Designing an antibody Fv against the NO66 JmjC domain

The target is the JmjC domain of NO66, a bifunctional lysine-specific demethylase and histidyl-hydroxylase from Drosophila willistoni.

Target sequence: CSIRILNPSTYLPGLRTMCSLMQEFFHCLVGANVYLTPPNSQGFAPHFDDIEAFVLQVEGRKRWRLYMPLQPSDVLARESSGNYTPDQLGEPIFDEVLKPGDVLYFPRGTVHQAITEKKHHSLHITLSVYQQQAYANLLEKLMPMV

Starting heavy (HC) and light (LC) chains, each numbered sequentially: VH: QVQLQESGPGLVKPSETLSLTCTVSGFSISRYAWHWVRQAPGKGLEWLGVIIRGREPEYNTPFTSRLTISVDTSKNQFSLKLSSVTAADTAVYYCARGYISYATHWGQGTLVTVSS VL: EIVLTQSPDFQSVTPKEKVTITCRASQSIYEELHWYQQKPDQSPKLLIKHADELASGIPSRFSGSGSGTDFTLTINSLEAEDAATYYCQQFFSYSLTFGQGTKLEIK

The two are predicted to dock like this:
Amino acid sequence: CSIRILNPSTYLPGLRTMCSLMQEFFHCLVGANVYLTPPNSQGFAPHFDDIEAFVLQVEGRKRWRLYMPLQPSDVLARESSGNYTPDQLGEPIFDEVLKPGDVLYFPRGTVHQAITEKKHHSLHITLSVYQQQAYANLLEKLMPMV
Amino acid sequence: QVQLQESGPGLVKPSETLSLTCTVSGFSISRYAWHWVRQAPGKGLEWLGVIIRGREPEYNTPFTSRLTISVDTSKNQFSLKLSSVTAADTAVYYCARGYISYATHWGQGTLVTVSS
Amino acid sequence: EIVLTQSPDFQSVTPKEKVTITCRASQSIYEELHWYQQKPDQSPKLLIKHADELASGIPSRFSGSGSGTDFTLTINSLEAEDAATYYCQQFFSYSLTFGQGTKLEIK
């Protein structure tokens, strides 16, 4: 399992500045979590969330898969899913390894899975954008940085 | 069911530009990564480049000065142009769909011969 | 540039035997190694992704293993239809390269 560090912006001035700038840009709350995934740990089961996500790869590497929402109502979902099993999912729309400096964006409702590599740790920051307002279409036009 | 079909002239004269189009059916070209790969007769596979919507193409280093890959989303097509060709560019050219790091679906290939 | 060297270049094999093909990278590529099958006069077909994950629709007699620089494709009980050329492939540092290929023929 990954280790999550809550409220890291309290301790990291650069991250605090980034979150503040994003909050000004999106006019909504932006949270940050740091995830440390040790070697030989399991990745996340596939699921979707009700928040927008920017994954910033900082150290090591981690493989990510993204899938289309399984139902139209899951597009821009307002509630998180439970965990999916592999037989519930089709072919991924994204399957890449993130390396330091890479940024991955996906809107809420996107089914996603992080897959841990056996011999390598991963440190990434997830910036969560809590957007309940009509600015969501701009986020969808920002391209994933891979 | 995803299908990819290469099209273009089978014969190109030396020093001219080789131009190919891949027509994609069964899926939107706005998703996935789209590759060009070639194979000279009796030789192995050689990657040419990859493109995804909204980003600049990535080209194999020997081809960066001669190769252009582009996407036409309205026609659900992507294209290859290779300038200043020589006989060494004679090959079967494949288009492929997948991710940036590997391909999952391949076209049938089209032979392009560079000859006077 | 990362060079992938396959071994052997050619192998004549008997049906039902176990066949092993190796791919060696000039530097570590972690688990980012993929395998393709190309039958005569056909397009390549994905067999194995990320070193050991079987691609959709590929028979379970195929398997892959390895990490770092040394990788192996195994055909556990060779079938006549497996006569083909096999390529390993990597993508690292924005460069995608293939091995030189291993041709399998049936005795």

Every structure and binding effect here is computed rather than measured.

HC Y32 rests against target E91 and I93 and hydrogen-bonds to the P92 backbone, while HC T104 grazes E91. In what direction, if any, would HC Y32L + T104N move binding?

Result: Predicted binding stays about level. Leucine keeps only the I93 contact, and asparagine hydrogen-bonds to E91, so loss and gain may cancel.

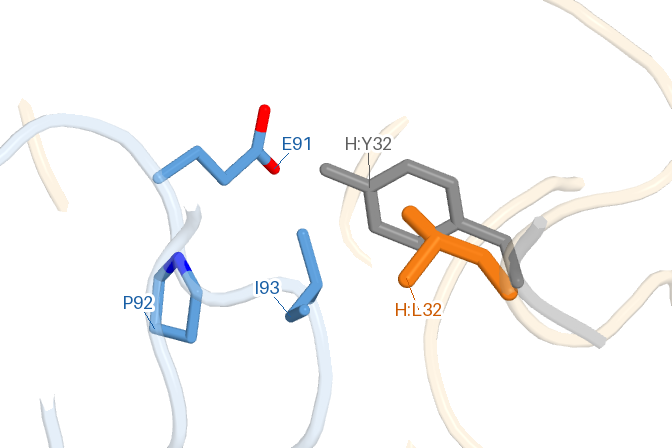
HC Y32L beside target E91, P92 and I93, with the old side chain gray, the new one orange and target residues blue. Each close-up shows one of several predicted models, with close polar atoms joined by dashes; the text counts only contacts that most of the models share.

HC Y99 lies against target P92, F94 and D95, and HC I100 against E96. Does HC Y99Q + I100Q strengthen binding?

Result: No, modelled binding stays about the same. HC Q99 keeps a hydrogen bond to the P92 backbone and adds one to D95, but packing on P92 and E96 is lost.

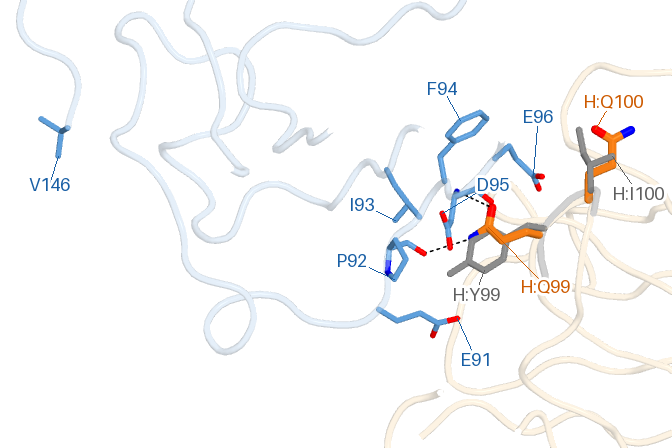
HC Y99Q + I100Q along target E91 through E96.

HC R97 forms a salt bridge with target E91, and HC Y102 hydrogen-bonds to target D95. Is HC R97Y + Y102N affinity-enhancing, affinity-reducing or affinity-neutral?

Result: Affinity-neutral, by prediction. Neither new residue holds a steady contact. New packing elsewhere, on target P144 and K119, may compensate, though the contacts do not clearly explain the tolerance.

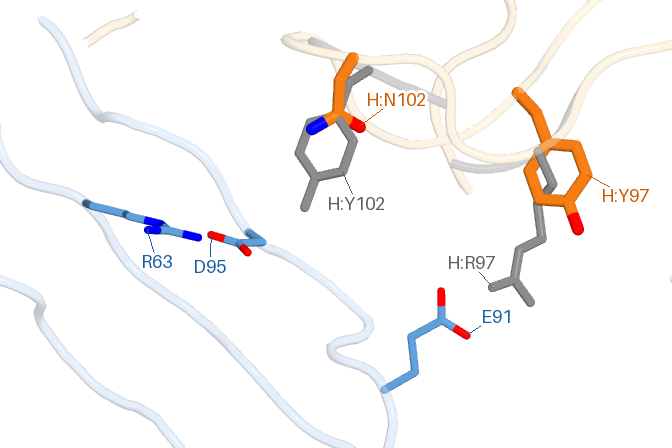
HC R97Y + Y102N with target R63, E91 and D95.

HC R55 touches target V146. LC E32 forms salt bridges with target R61 and K99, touches V97 and sits near the similarly charged E117. Would HC R55W + LC E32W tighten or loosen the grip?

Result: Loosen it greatly, the prediction says. The antibody cannot be placed reliably, so there are no trustworthy contacts to show which tryptophan matters. The starting design remains the current lead.

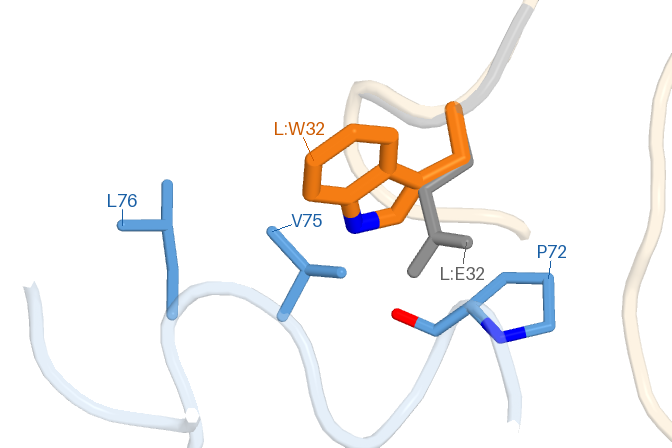
LC E32W with target P72, V75 and L76, the old binder overlaid on the new pose.

LC F92 only brushes target R61 and K99, as LC Y94 does target D102. Would one expect the LC F92E + Y94R variant to bind less well than the current lead?

Result: No, better binding is expected, and it becomes the current lead. LC E92 takes over the salt bridges to R61 and K99 from LC E32, while LC R94 finds no steady partner. An acid plausibly suits this basic patch better than a loosely placed phenylalanine, although the substitutions are not tested separately. The gain comes despite lost HC hydrogen bonds to target E96.

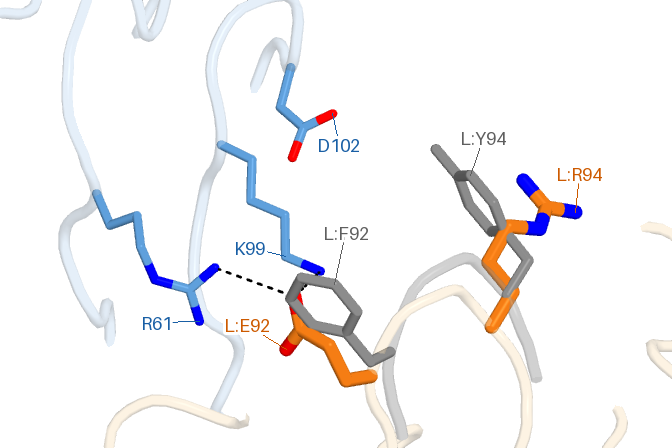
LC F92E + Y94R with target R61, K99 and D102.

HC I100 leans on target E96, and LC E32 still touches V97 near E117. Does binding get worse or better with HC I100R + LC E32W?

Result: Most likely neither, as modelled. Arginine keeps the E96 contact, while tryptophan settles against target R61, E117 and H120 and hydrogen-bonds to E117. A large ring can evidently fit here, at least in this background.

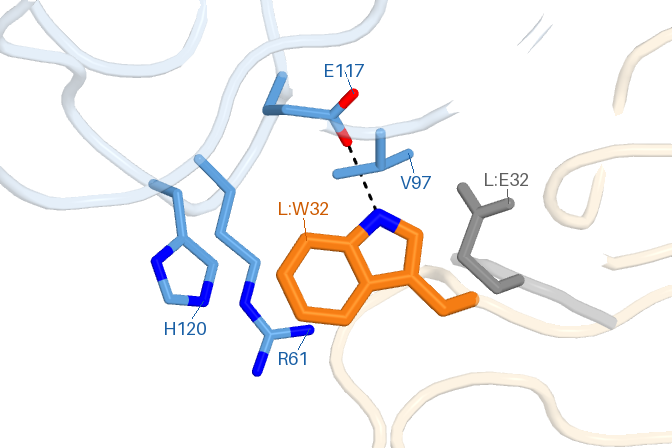
LC E32W among target R61, V97, E117 and H120.

HC Y99 covers target P92, F94 and D95, whereas LC F91 has no lasting target contact. Which way, if any, would HC Y99Q + LC F91S move binding?

Result: Upward in the prediction, making this the current lead. Glutamine hydrogen-bonds to the target backbone at P92 and D95, and serine grazes K99. HC I100 and S101 regain their hydrogen bonds to target E96, though LC H50 loses its own to R63 and D95. An amide may suit this exposed backbone, but Y99Q brought no gain alongside I100Q, so the serine or the background probably matters too.

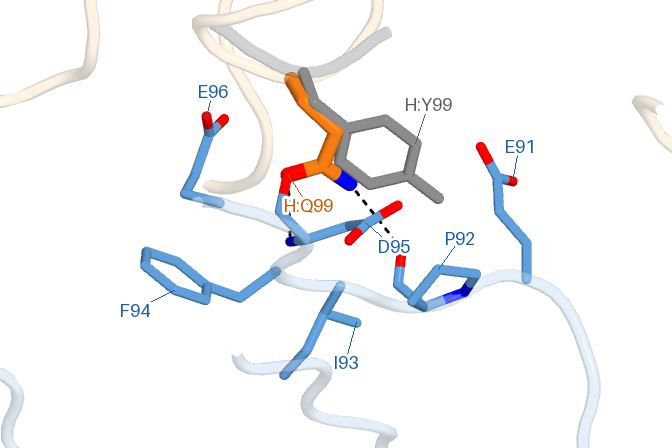
HC Y99Q along target E91 through E96.

HC I100 meets target E96 through packing and a backbone hydrogen bond, and LC S93 has no steady partner. How would you categorise the effect of HC I100Q + LC S93D on affinity?

Result: Neutral, as computed. Glutamine keeps the backbone bond without the packing, and aspartate stays unengaged. The isoleucine side chain seems to contribute little.

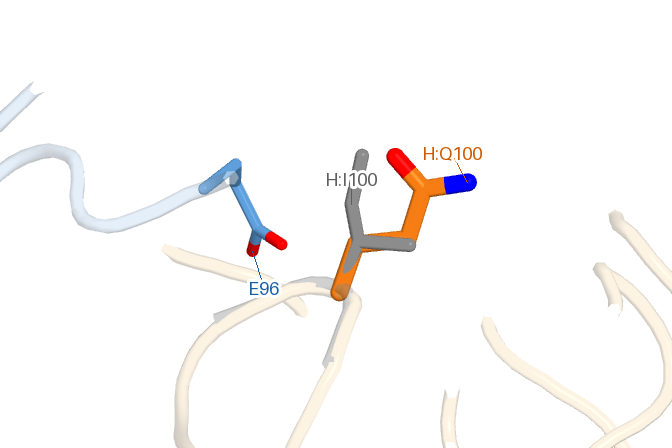
HC I100Q beside target E96.

LC E32 touches target V97, and LC H50 lies against target R63. Would LC E32D + H50W tighten or loosen the hold?

Result: Likely neither, the prediction suggests. Aspartate pairs with target R61 but remains close to E117. Tryptophan spreads across R63, D95, E96 and V97 and hydrogen-bonds to D95. Meanwhile, LC E31 loses contacts with target E117 and K118, perhaps offsetting those additions.

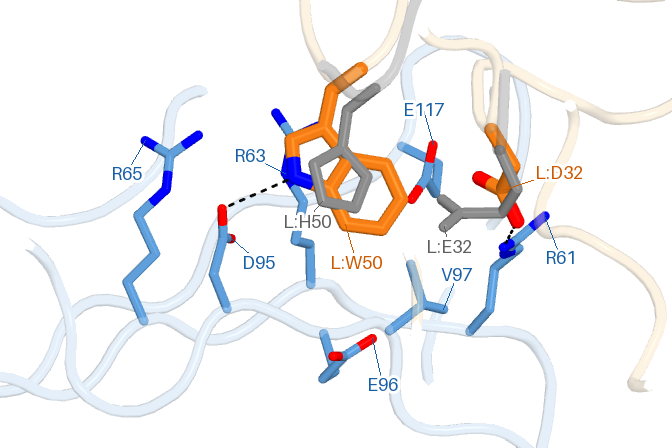
LC E32D + H50W with target R61, R63, D95, E96, V97 and E117.

LC D52 forms a salt bridge with target K118, and HC I100 rests on E96. Should we anticipate weaker binding from HC I100Q + LC D52E?

Result: No, comparable binding is predicted. The longer acid still pairs with K118, and the backbone bond to E96 survives. Target R63 trades a salt bridge with LC E53 for one with LC E31.

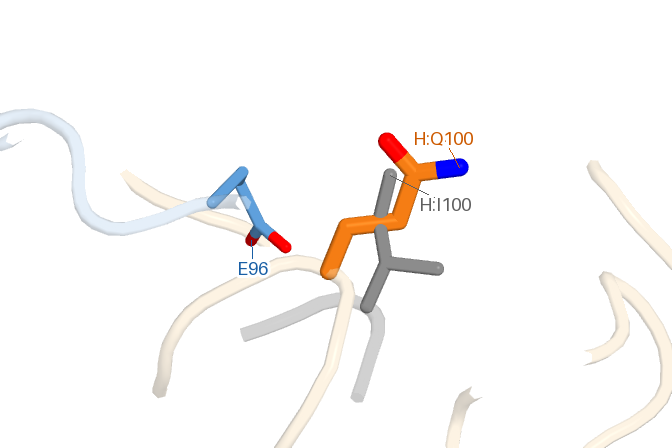
HC I100Q next to target E96.

LC D52 pairs with target K118, and LC E92 with target R61 and K99. Is binding better or worse with LC D52W + E92Y?

Result: Probably neither, by prediction. Tryptophan gives up the salt bridge and touches target I115, while tyrosine lies against K99 and keeps a backbone hydrogen bond to it. LC E32 resumes its salt bridges with R61 and K99, which may cover for the missing acid.

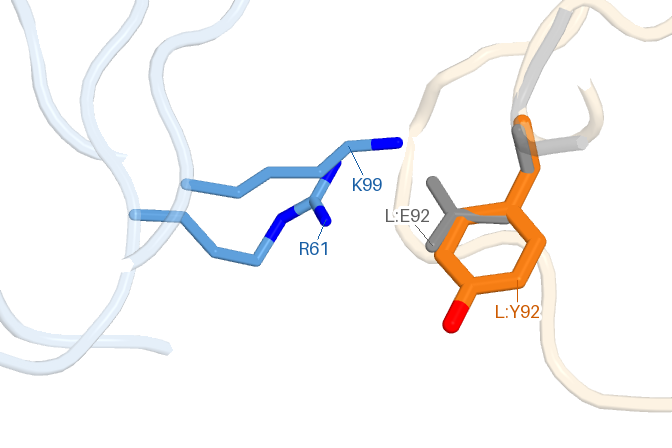
LC E92Y with target R61 and K99.

HC Y102 touches and hydrogen-bonds to target D95, while framework residue LC K49 sits near another positive charge, target R63. Where, if anywhere, would HC Y102G + LC K49R push binding?

Result: Downward, as modelled. Glycine loses the contact, and arginine forms a salt bridge with D95 but stays near R63. Since an earlier variant tolerated asparagine at HC 102, lost contact alone is a poor explanation. Glycine may make the loop too flexible, or the arginine may carry its own cost.

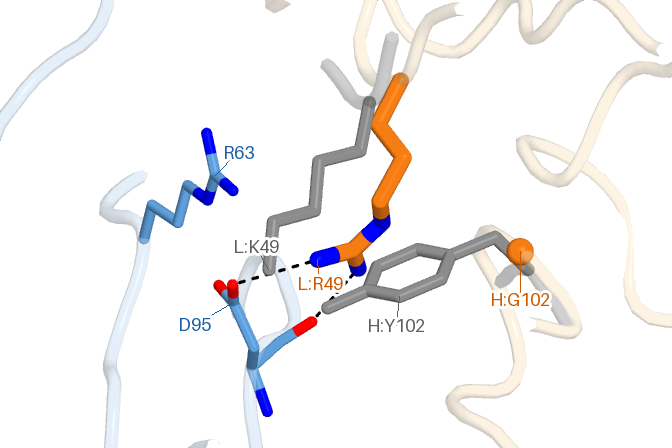
HC Y102G + LC K49R with target R63 and D95.

In the current lead, HC I100 contacts target E96, and LC E32 touches V97 close to the acidic E117. Does HC I100Q + LC E32S strengthen binding?

Result: Yes, predicted binding strengthens, and this becomes the current lead. Glutamine keeps the backbone bond to E96, and serine only skims R61 and V97. Other variants carrying I100Q were neutral, which points toward serine without proving it. A small, uncharged residue may ease repulsion from E117 without crowding the site.

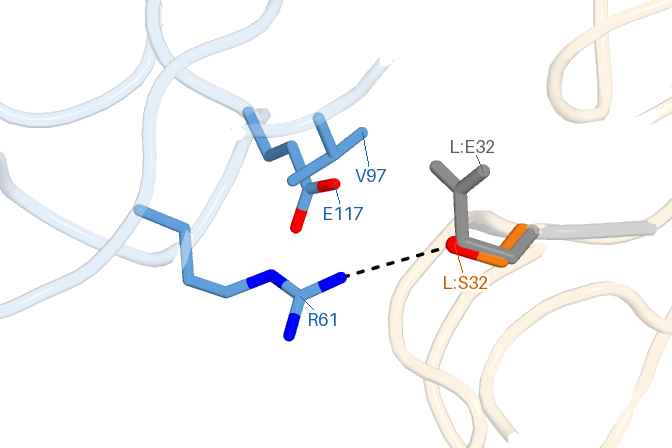
LC E32S with target R61, V97 and E117.

HC Y32 contacts target E91, I93 and the P92 backbone, and LC D52 pairs with K118. Does HC Y32W + LC D52E count as enhancing, reducing or neutral for affinity?

Result: Neutral in the prediction. Tryptophan lies across E91, P92 and I93, apparently trading a hydrogen bond for packing, and glutamate preserves the K118 salt bridge.

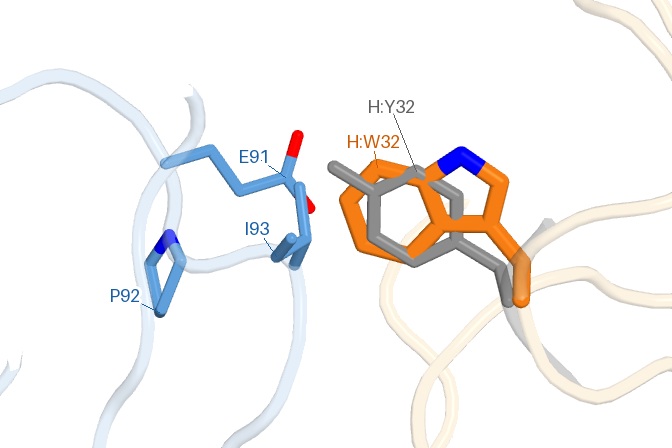
HC Y32W beside target E91, P92 and I93.

HC R53 has no steady target contact, and LC S32 lightly touches target R61 and V97. Would HC R53N + LC S32N tighten or loosen the grip?

Result: Loosen it, as computed. HC N53 stays unengaged, LC N32 brushes R61, V97 and E117, and HC R31 loses its contact with target M68. Asparagine may fit less well than serine, or the lost arginine may matter indirectly, but the contacts do not settle it.

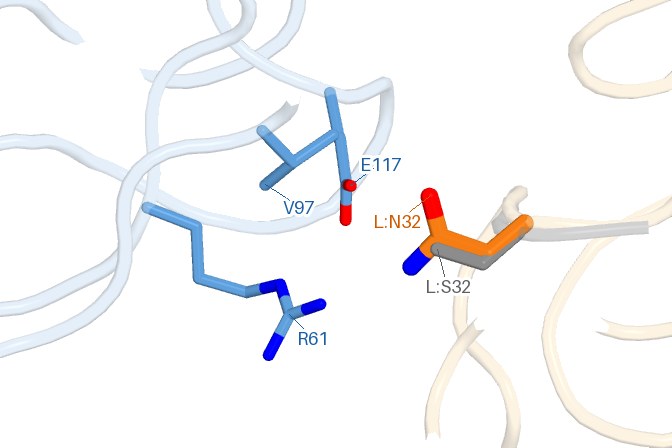
LC S32N with target R61, V97 and E117.

The best design carries HC Y99Q + I100Q and LC E32S + F91S + F92E + Y94R. It is predicted to bind far better than the start, with moderate confidence in its modelled interface.

Final sequences: VH: QVQLQESGPGLVKPSETLSLTCTVSGFSISRYAWHWVRQAPGKGLEWLGVIIRGREPEYNTPFTSRLTISVDTSKNQFSLKLSSVTAADTAVYYCARGQQSYATHWGQGTLVTVSS VL: EIVLTQSPDFQSVTPKEKVTITCRASQSIYESLHWYQQKPDQSPKLLIKHADELASGIPSRFSGSGSGTDFTLTINSLEAEDAATYYCQQSESRSLTFGQGTKLEIK

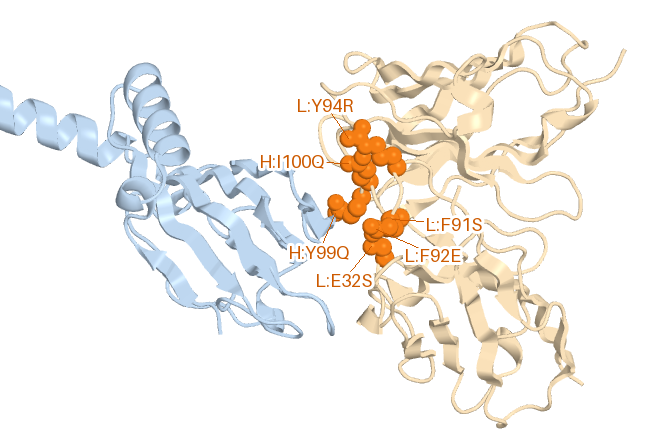
The final complex, with the target pale blue, the binder pale orange and substituted side chains as orange spheres.

The predictions favor a binder that follows target P92 through E96 with hydrogen bonds from HC Q99, Q100, S101 and Y102. HC 100 works through a backbone bond and accepts several side chains. Beside this loop, HC Y32 and R97 meet target E91, though both tolerate replacement.

On the light chain, they favor acids facing the target's basic residues: LC E92 at R61 and K99, LC E53 at R63 and R65, and LC E31 and D52 at K118. With LC E92 in place, a small, uncharged serine appears preferable at LC 32, near target E117.

Extra aromatic bulk brings no predicted gain. The combinations to avoid are HC Y102G + LC K49R, HC R53N + LC S32N and especially HC R55W + LC E32W. Because every variant changes a pair of residues, preferences at single positions remain inferences.